# Changing a nanobody against a STAS domain

The target is a STAS domain-containing protein from Desulfobacterales, possibly just one domain of it. The site spans several strands and nearby loops, including the N-terminus.

Target sequence: MDTEIVKNEKDGFALLSIIGSFSIYEATRLRDEFIRCFDAHKGLILDLGEVSECDTAGVQLLCSARRTAQNEGKGFAIEKPSKSVINAVTSIGLDSGEVLEIQRLSREALFATPPEG

Starting nanobody: EVQLVESGGGVVQPGGSLRLSCAASGSTSNIRAMAWYRQAPGKQRELVALILSGGTTNSADSVKGRFTISRVNAKDTVYLQMNSLRPEDTALYYCYMLRRVGGELTKYWGQGTLVTVSS

Modelled complex:
Amino acid sequence: MDTEIVKNEKDGFALLSIIGSFSIYEATRLRDEFIRCFDAHKGLILDLGEVSECDTAGVQLLCSARRTAQNEGKGFAIEKPSKSVINAVTSIGLDSGEVLEIQRLSREALFATPPEG
Amino acid sequence: EVQLVESGGGVVQPGGSLRLSCAASGSTSNIRAMAWYRQAPGKQRELVALILSGGTTNSADSVKGRFTISRVNAKDTVYLQMNSLRPEDTALYYCYMLRRVGGELTKYWGQGTLVTVSS
Repeated sequence: MDTEIVKNEKDGFALLSIIGSFSIYEATRLRDEFIRCFDAHKGLILDLGEVSECDTAGVQLLCSARRTAQNEGKGFAIEKPSKSVINAVTSIGLDSGEVLEIQRLSREALFATPPEG
Repeated sequence: EVQLVESGGGVVQPGGSLRLSCAASGSTSNIRAMAWYRQAPGKQRELVALILSGGTTNSADSVKGRFTISRVNAKDTVYLQMNSLRPEDTALYYCYMLRRVGGELTKYWGQGTLVTVSS
């Protein structure tokens, strides 16, 4: 399986657009890239809208990235999680604060009620 | 076989504008992303702007507010509108396409079009 990582910068944050697999097979490559981004920037934004596959290792990577950001006083955000990402986060069902925070951010992006009307 | 052909490069004065276009020929189903990259002499190739299949666009901070990527939905053509050009924008600009073919992501690169910004 293939994963493409397109790097950009946004307001001092690293912005990674991840396309394809976000899974065990790519875990080392993704983790290494996240570490490089945290080292060089004030935070990390992940655009996961084009993630076609996500498994338990993918969810663990998200949890690990959030933990790293918290420990280093850096920002972390997930934008536009695909159905694959949401399904994986939801079906793992972990109750830790890190997983619940990622679940809430992902679900808020998809299920937010419009302010008026 | 997909081939990408860039056009629209040239010589322009600082503050000027150029519009680059990239036309794809061949099979263009399942496009996941299109982008513009650039490479100045002696530097590494860098992302300029990205457009994802869902329509999301992102630009490098160095060109934010000056360059705009767009795609014509009915055609496999991507554009880069370059405004307020600066000498540091001088580079070879490459079109990039990412497609899913048979369950695999496949990358396509154009030959490049030269942009020179000189006073």

All structures and binding effects here are computed, plausible estimates rather than measurements. Numbering is sequential along each chain, not by an antibody scheme.

Changed positions always belong to the binder. Each candidate is built on and compared with the current lead, initially the starting nanobody.

## Candidate 1

In CDR2, N58 packs against target L15. What does changing N to Q at position 58 do?

Result: The candidate is a far better predicted binder and becomes the current lead. Q58 keeps that packing and adds hydrogen bonds to target N8 and S17. The extra methylene probably brings its amide within reach of both.

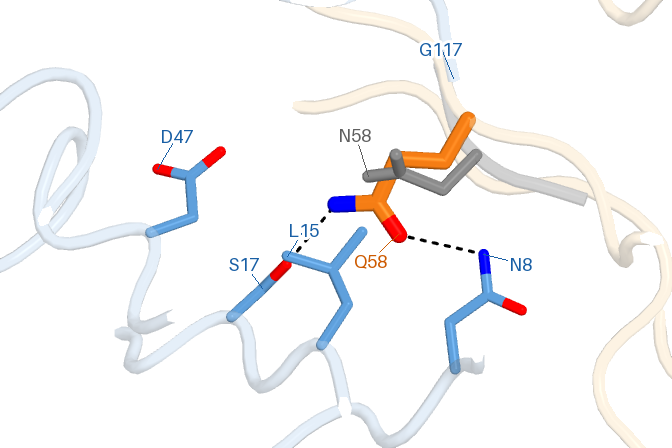
N to Q at position 58 near target N8, L15 and S17, with the old side chain gray, the new one orange and target residues blue. Only one of the repeated predictions is pictured each time, with dashes for its possible hydrogen bonds; the text counts only contacts that most of the models share.

## Candidate 2

In CDR2, L52 packs against target I19 and E50, while T57 grazes target G117. What about L to N at position 52 with T to R at position 57?

Result: The predicted effect is strongly negative, and no reliable complex emerges. Losing hydrophobic contact with target I19 may contribute, but the changes cannot be separated.

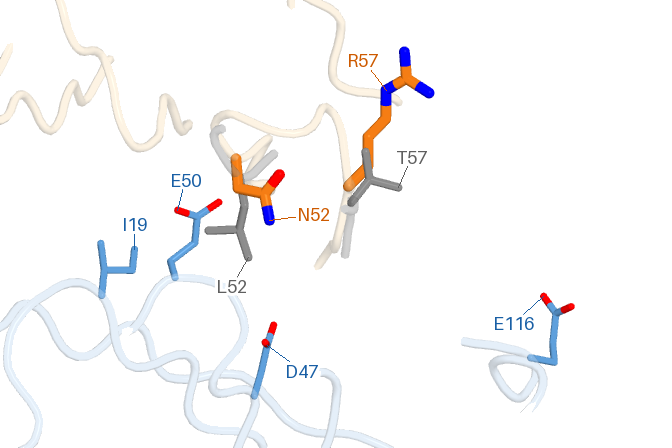
L to N at position 52 and T to R at position 57, with target I19, D47 and E50.

## Candidate 3

R32 in CDR1 packs against target I19 and forms a salt bridge and hydrogen bond with target E50. Q58 contacts target N8, L15 and S17, and S59's backbone bonds to target N8. How do R to T at position 32, Q to W at position 58 and S to T at position 59 fare?

Result: They are expected to hurt greatly, leaving the placement uncertain. Threonine cannot form a salt bridge, and tryptophan lacks glutamine's amide; either may matter.

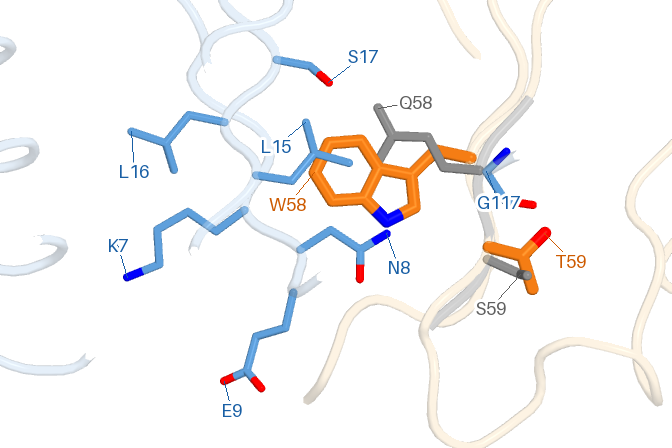
Q to W at position 58 and S to T at position 59, overlaid on the earlier pose near target N8, L15 and S17.

## Candidate 4

T56 brushes target D47 and K80. In CDR3, L98 packs against target E4 and I19, and G103 skims target D2. What follows from T to S at position 56, L to I at position 98 and G to R at position 103?

Result: The trio is predicted to boost binding and joins the current lead. S56 packs against target K80, and I98 retains target E4. R103 packs against target M1 and forms a backbone hydrogen bond with target D2. A closer hold on the N-terminus may help, though no change earns individual credit.

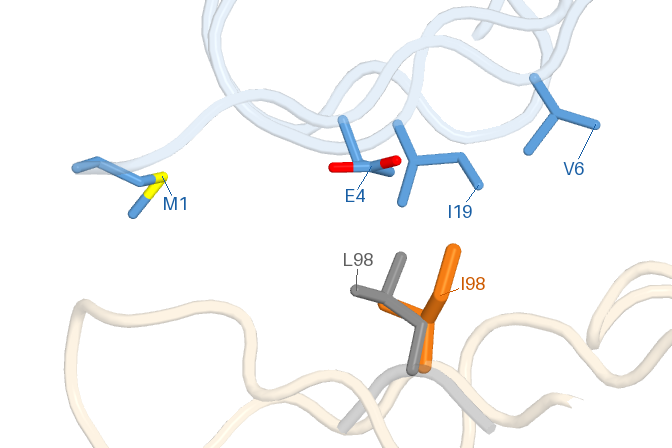
L to I at position 98, with target E4, V6 and I19.

## Candidate 5

Y96 hydrogen-bonds to target E4, while R100 bonds to target S52 and packs against target M1. What happens with Y to F at position 96 and R to V at position 100?

Result: This is a much poorer predicted binder, without a dependable pose. Both side chains lose their hydrogen-bond donors, a plausible cause.

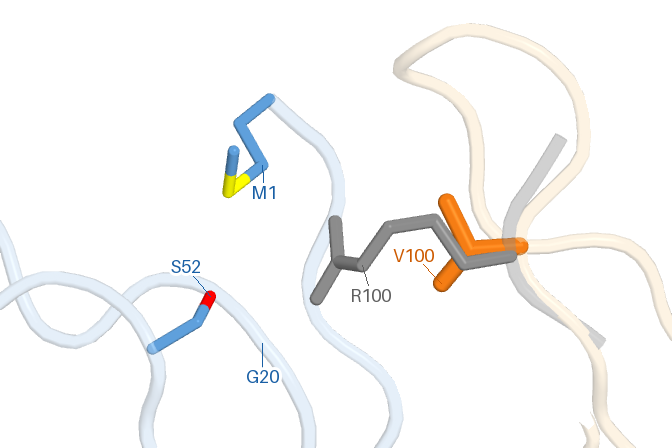
R to V at position 100, overlaid on the earlier pose near target M1, G20 and S52.

## Candidate 6

A33 lightly touches target I19, R100 contacts target M1 and S52, and L105 lies against target D2, T3, E4 and I19. What about A to V at position 33, R to W at position 100 and L to R at position 105?

Result: Predicted binding is greatly diminished, and the docking is uncertain. Added bulk, or a charge replacing leucine, could disturb the fit.

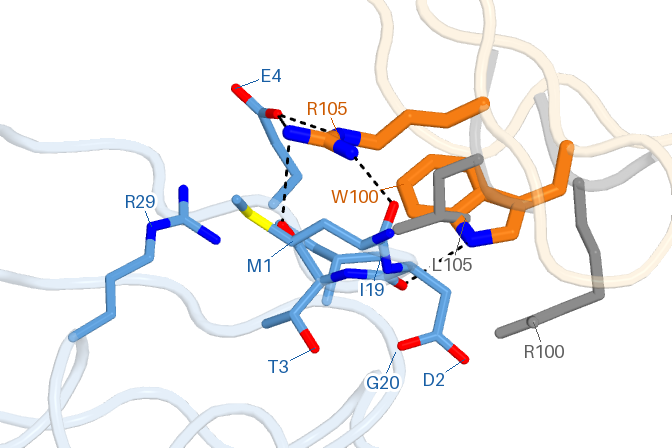
L to R at position 105 and R to W at position 100, with target M1, D2, E4 and I19.

## Candidate 7

S53 hydrogen-bonds to target E50, S56 packs against target K80, and Q58 bonds to target N8 and S17. How do S to F at position 53, S to F at position 56 and Q to E at position 58 fare?

Result: The predicted effect is heavily negative, with no trustworthy arrangement. Two large rings may crowd this polar patch, and glutamate cannot donate hydrogen bonds as glutamine does.

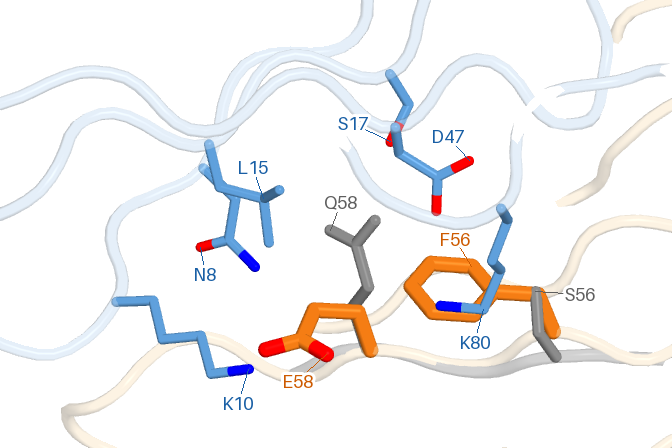
Q to E at position 58 and S to F at position 56, overlaid on the earlier pose near target N8, S17 and K80.

## Candidate 8

L52 rests against target E50, S59's backbone bonds to target N8, and Y96 bonds to target E4. What follows from L to F at position 52, S to Y at position 59 and Y to Q at position 96?

Result: The combination is expected to hurt badly, and no convincing complex forms. Glutamine may fall short of target E4, or the new rings may fit poorly.

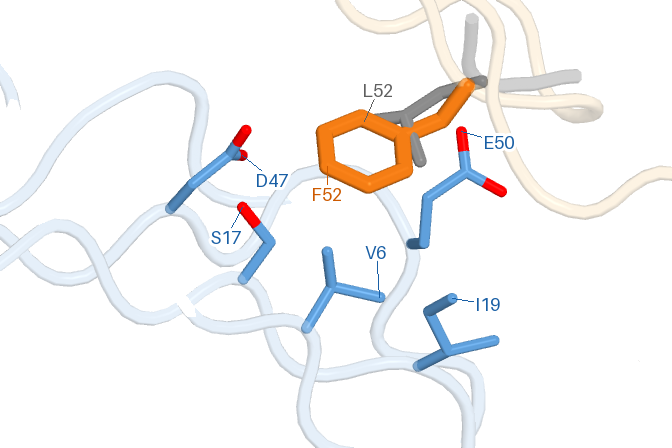
L to F at position 52, with target I19, D47 and E50.

## Candidate 9

L50 packs against target V6, G54's backbone bonds to target E50, and L105 covers target D2, T3, E4 and I19. What about L to V at position 50, G to D at position 54 and L to V at position 105?

Result: The candidate is a poorer predicted binder. V50 keeps its contact and D54 forms a salt bridge with target K80, but V105 reaches only target M1 and D2. Hydrogen bonds to target N8 and S52 also disappear. These losses may outweigh the new bridge.

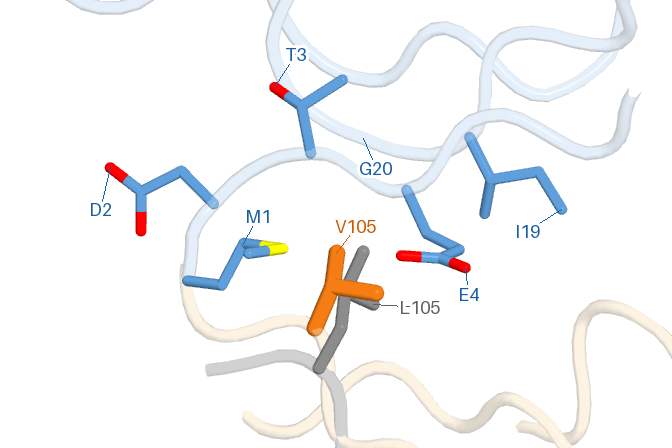
L to V at position 105, with target M1, D2, E4 and I19.

## Candidate 10

R32 contacts target I19 and E50, L50 meets target V6, and E104 sits near the like-charged target D2. What happens with R to N at position 32, L to A at position 50 and E to L at position 104?

Result: The changes are predicted to diminish binding sharply, leaving the pose unresolved. Any relief from repulsion may be outweighed by lost charge pairing and packing.

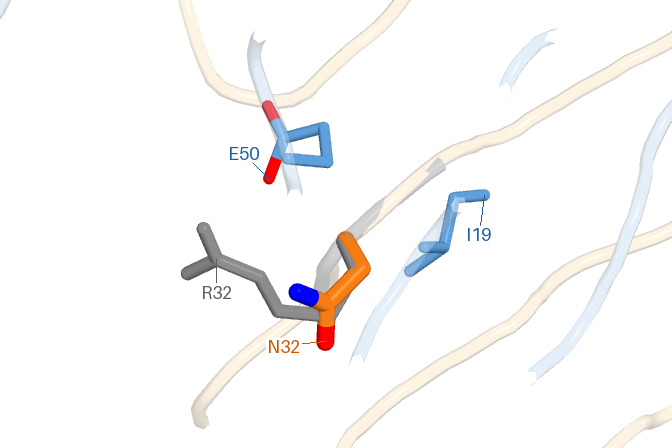
R to N at position 32, overlaid on the earlier pose near target I19 and E50.

## Candidate 11

G54 bonds to target E50 through its backbone. What does G to D at position 54 do alone?

Result: The predicted effect is strongly negative, and no reliable pose is found. Because D54 can pair with target K80, as in candidate 9, the contacts offer no simple explanation.

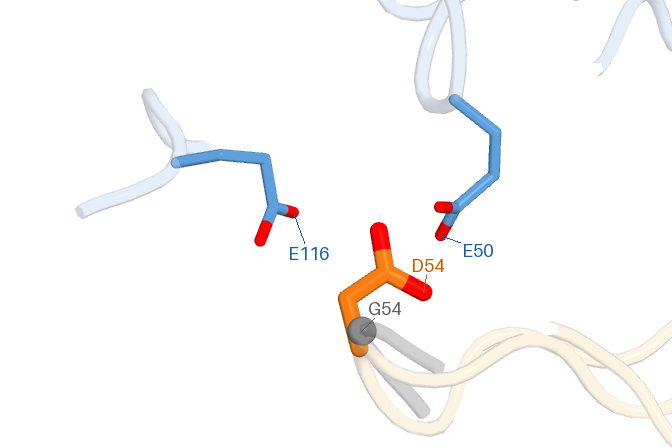
G to D at position 54, overlaid on the earlier pose near target E50 and E116.

## Candidate 12

S59's backbone bonds to target N8, and L105 packs against target D2, T3, E4 and I19. How do S to W at position 59 and L to K at position 105 fare?

Result: They give a far poorer predicted binder. W59 preserves the backbone bond, but K105 makes no lasting contact and R100 loses target S52. The lost leucine packing is the likelier cause, despite the acidic target residues available to lysine.

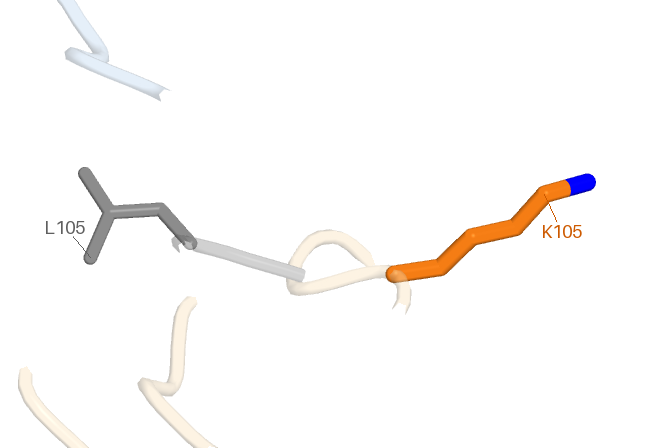
L to K at position 105, with the old binder overlaid on the new pose and no target residue close enough to draw.

## Candidate 13

Q58 bonds to target N8 and S17 and packs against target L15. What does Q to E at position 58 do alone?

Result: It is expected to hurt greatly. E58 keeps the packing and gains a salt bridge with target K10, but loses both hydrogen bonds and approaches the negative target E79. Since glutamate and glutamine are similar in size, the neutral amide appears to matter.

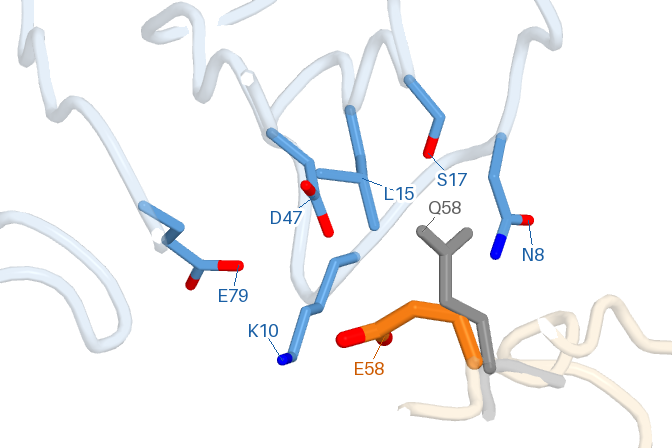
Q to E at position 58, with target N8, K10, S17 and E79.

## Candidate 14

L52 packs against target E50, and S56 against target K80. What about L to A at position 52 with S to W at position 56?

Result: Predicted binding diminishes greatly. Both contacts survive and W56 adds target G49, yet Q58 loses target L15 and R100 loses target S52. The altered side-chain sizes may shift the whole binder.

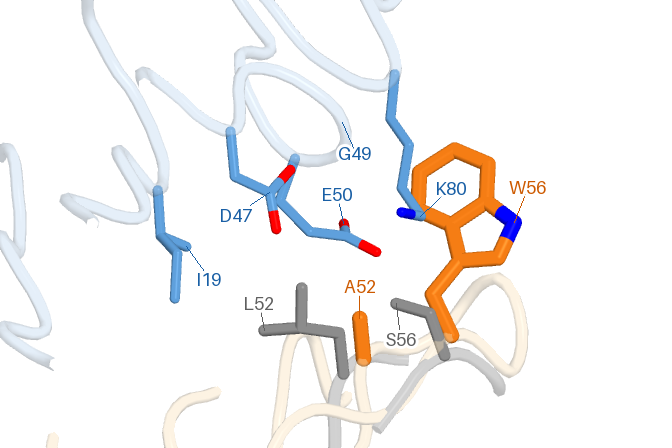
S to W at position 56 and L to A at position 52, with target G49, E50 and K80.

## Candidate 15

R32 contacts target I19 and E50, while L105 spans target D2, T3, E4 and I19. What follows from R to G at position 32 and L to T at position 105?

Result: The predicted effect is severely negative. Both replacements only graze the target. R100 leaves target S52 for target I19 and a salt bridge with target E50, apparently without making up the loss.

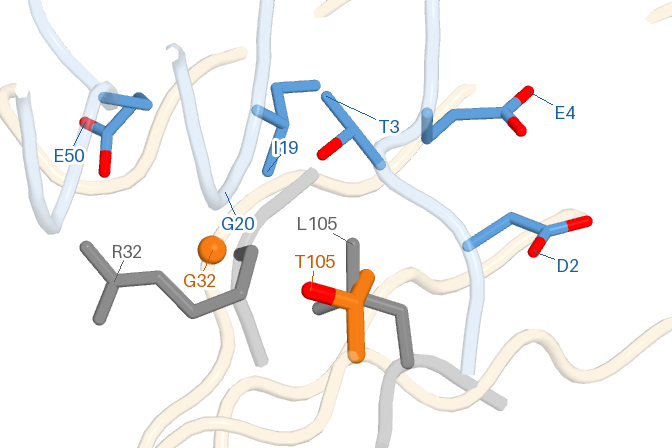
L to T at position 105 and R to G at position 32, with target D2, I19 and E50.

## Candidate 16

The backbones of G54 and S59 bond to target E50 and N8 respectively, and R100 contacts target M1 and S52. How do G to N at position 54, S to R at position 59 and R to N at position 100 fare?

Result: This is a much poorer predicted binder. Both backbone bonds persist, but N100 has no stable contact and Q58 trades target N8 for target D47. Those side-chain differences may be responsible.

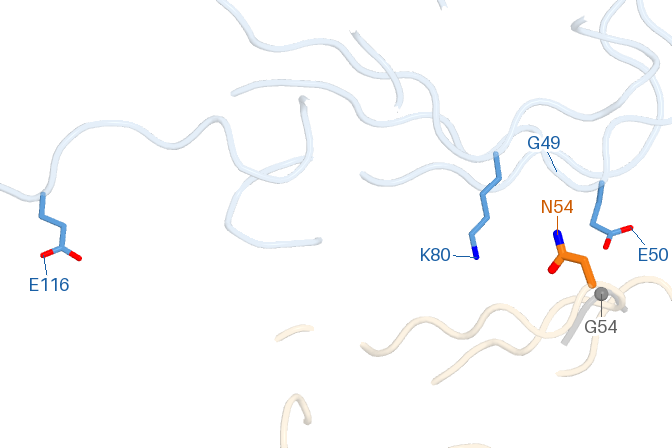
G to N at position 54, with target G49, E50 and K80.

## Candidate 17

Q58 bonds to target N8 and S17, I98 packs against target E4, and R103 holds target M1 and D2. What happens with Q to E at position 58, I to L at position 98 and R to G at position 103?

Result: The set is expected to hurt badly, and the placement is unreliable. E58 alone is already unfavorable, so this says little about the two reversions.

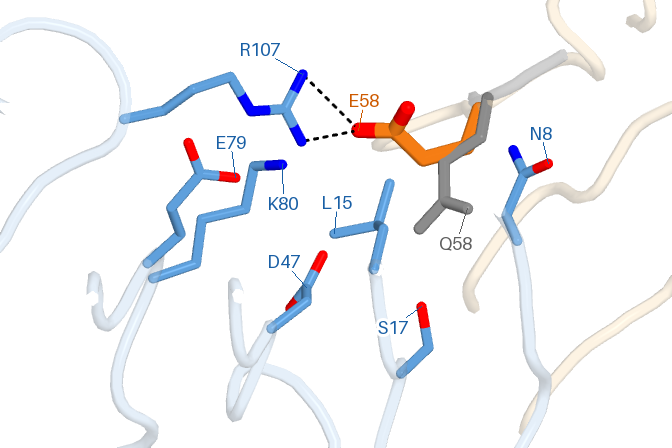
Q to E at position 58, with target N8, S17 and E79.

## Candidate 18

S29 in CDR1 has no persistent target contact, and G54's backbone bonds to target E50. What about S to F at position 29 with G to D at position 54?

Result: The pair is predicted to boost binding and joins the current lead. D54 forms a salt bridge with target K80, and R32 gains packing against target E50. F29 is the only difference from candidate 11, yet it has no steady target contact. It might influence CDR1's shape, but the contacts do not explain the reversal.

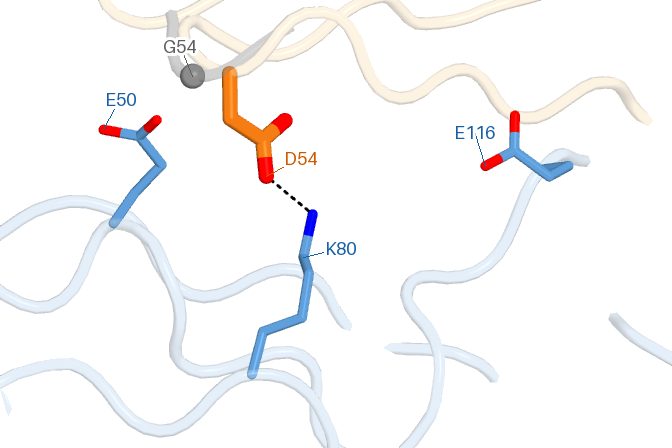
G to D at position 54, with target E50, K80 and E116.

## What the predictions favor

Candidate 18 is the best overall, a far better predicted binder than the start, with a confidently modelled interface. It carries the changes from candidates 1, 4 and 18.

Final sequence: EVQLVESGGGVVQPGGSLRLSCAASGSTFNIRAMAWYRQAPGKQRELVALILSDGSTQSADSVKGRFTISRVNAKDTVYLQMNSLRPEDTALYYCYMIRRVGRELTKYWGQGTLVTVSS

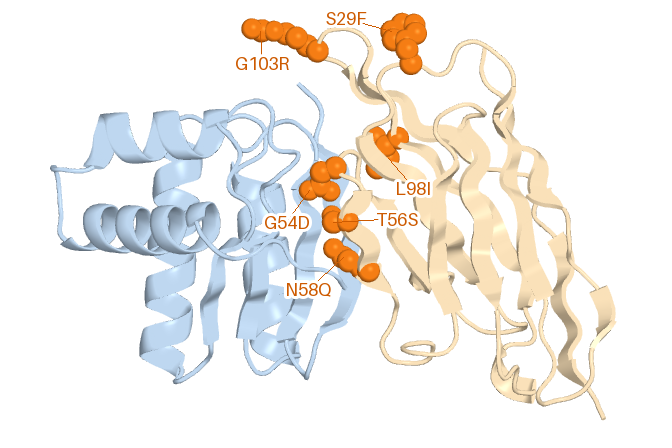
The final complex, with the target pale blue, the binder pale orange and side chains that differ from the start as orange spheres.

The clearest preference is a long, neutral amide at binder position 58, reaching target N8 and S17. Around target E50, the predictions favor binder R32 for charge pairing and S53 for hydrogen bonding. Target K80 pairs with binder D54 and the small, polar S56, though D54 is favorable only alongside F29.

Hydrophobic binder residues L47 and L50 cover target V6, while I98 and L105 cover target I19. Binder Y96 and K107 supply a hydroxyl and a positive charge to target E4, and R103 reaches target M1 and E53.

The predictions argue against glutamate at binder position 58, or aspartate at 54 on its own. Shortening R32, replacing L52 or R100, adding rings at 56, and putting charged or smaller residues at 105 also look unfavorable, although those changes appear only in combinations.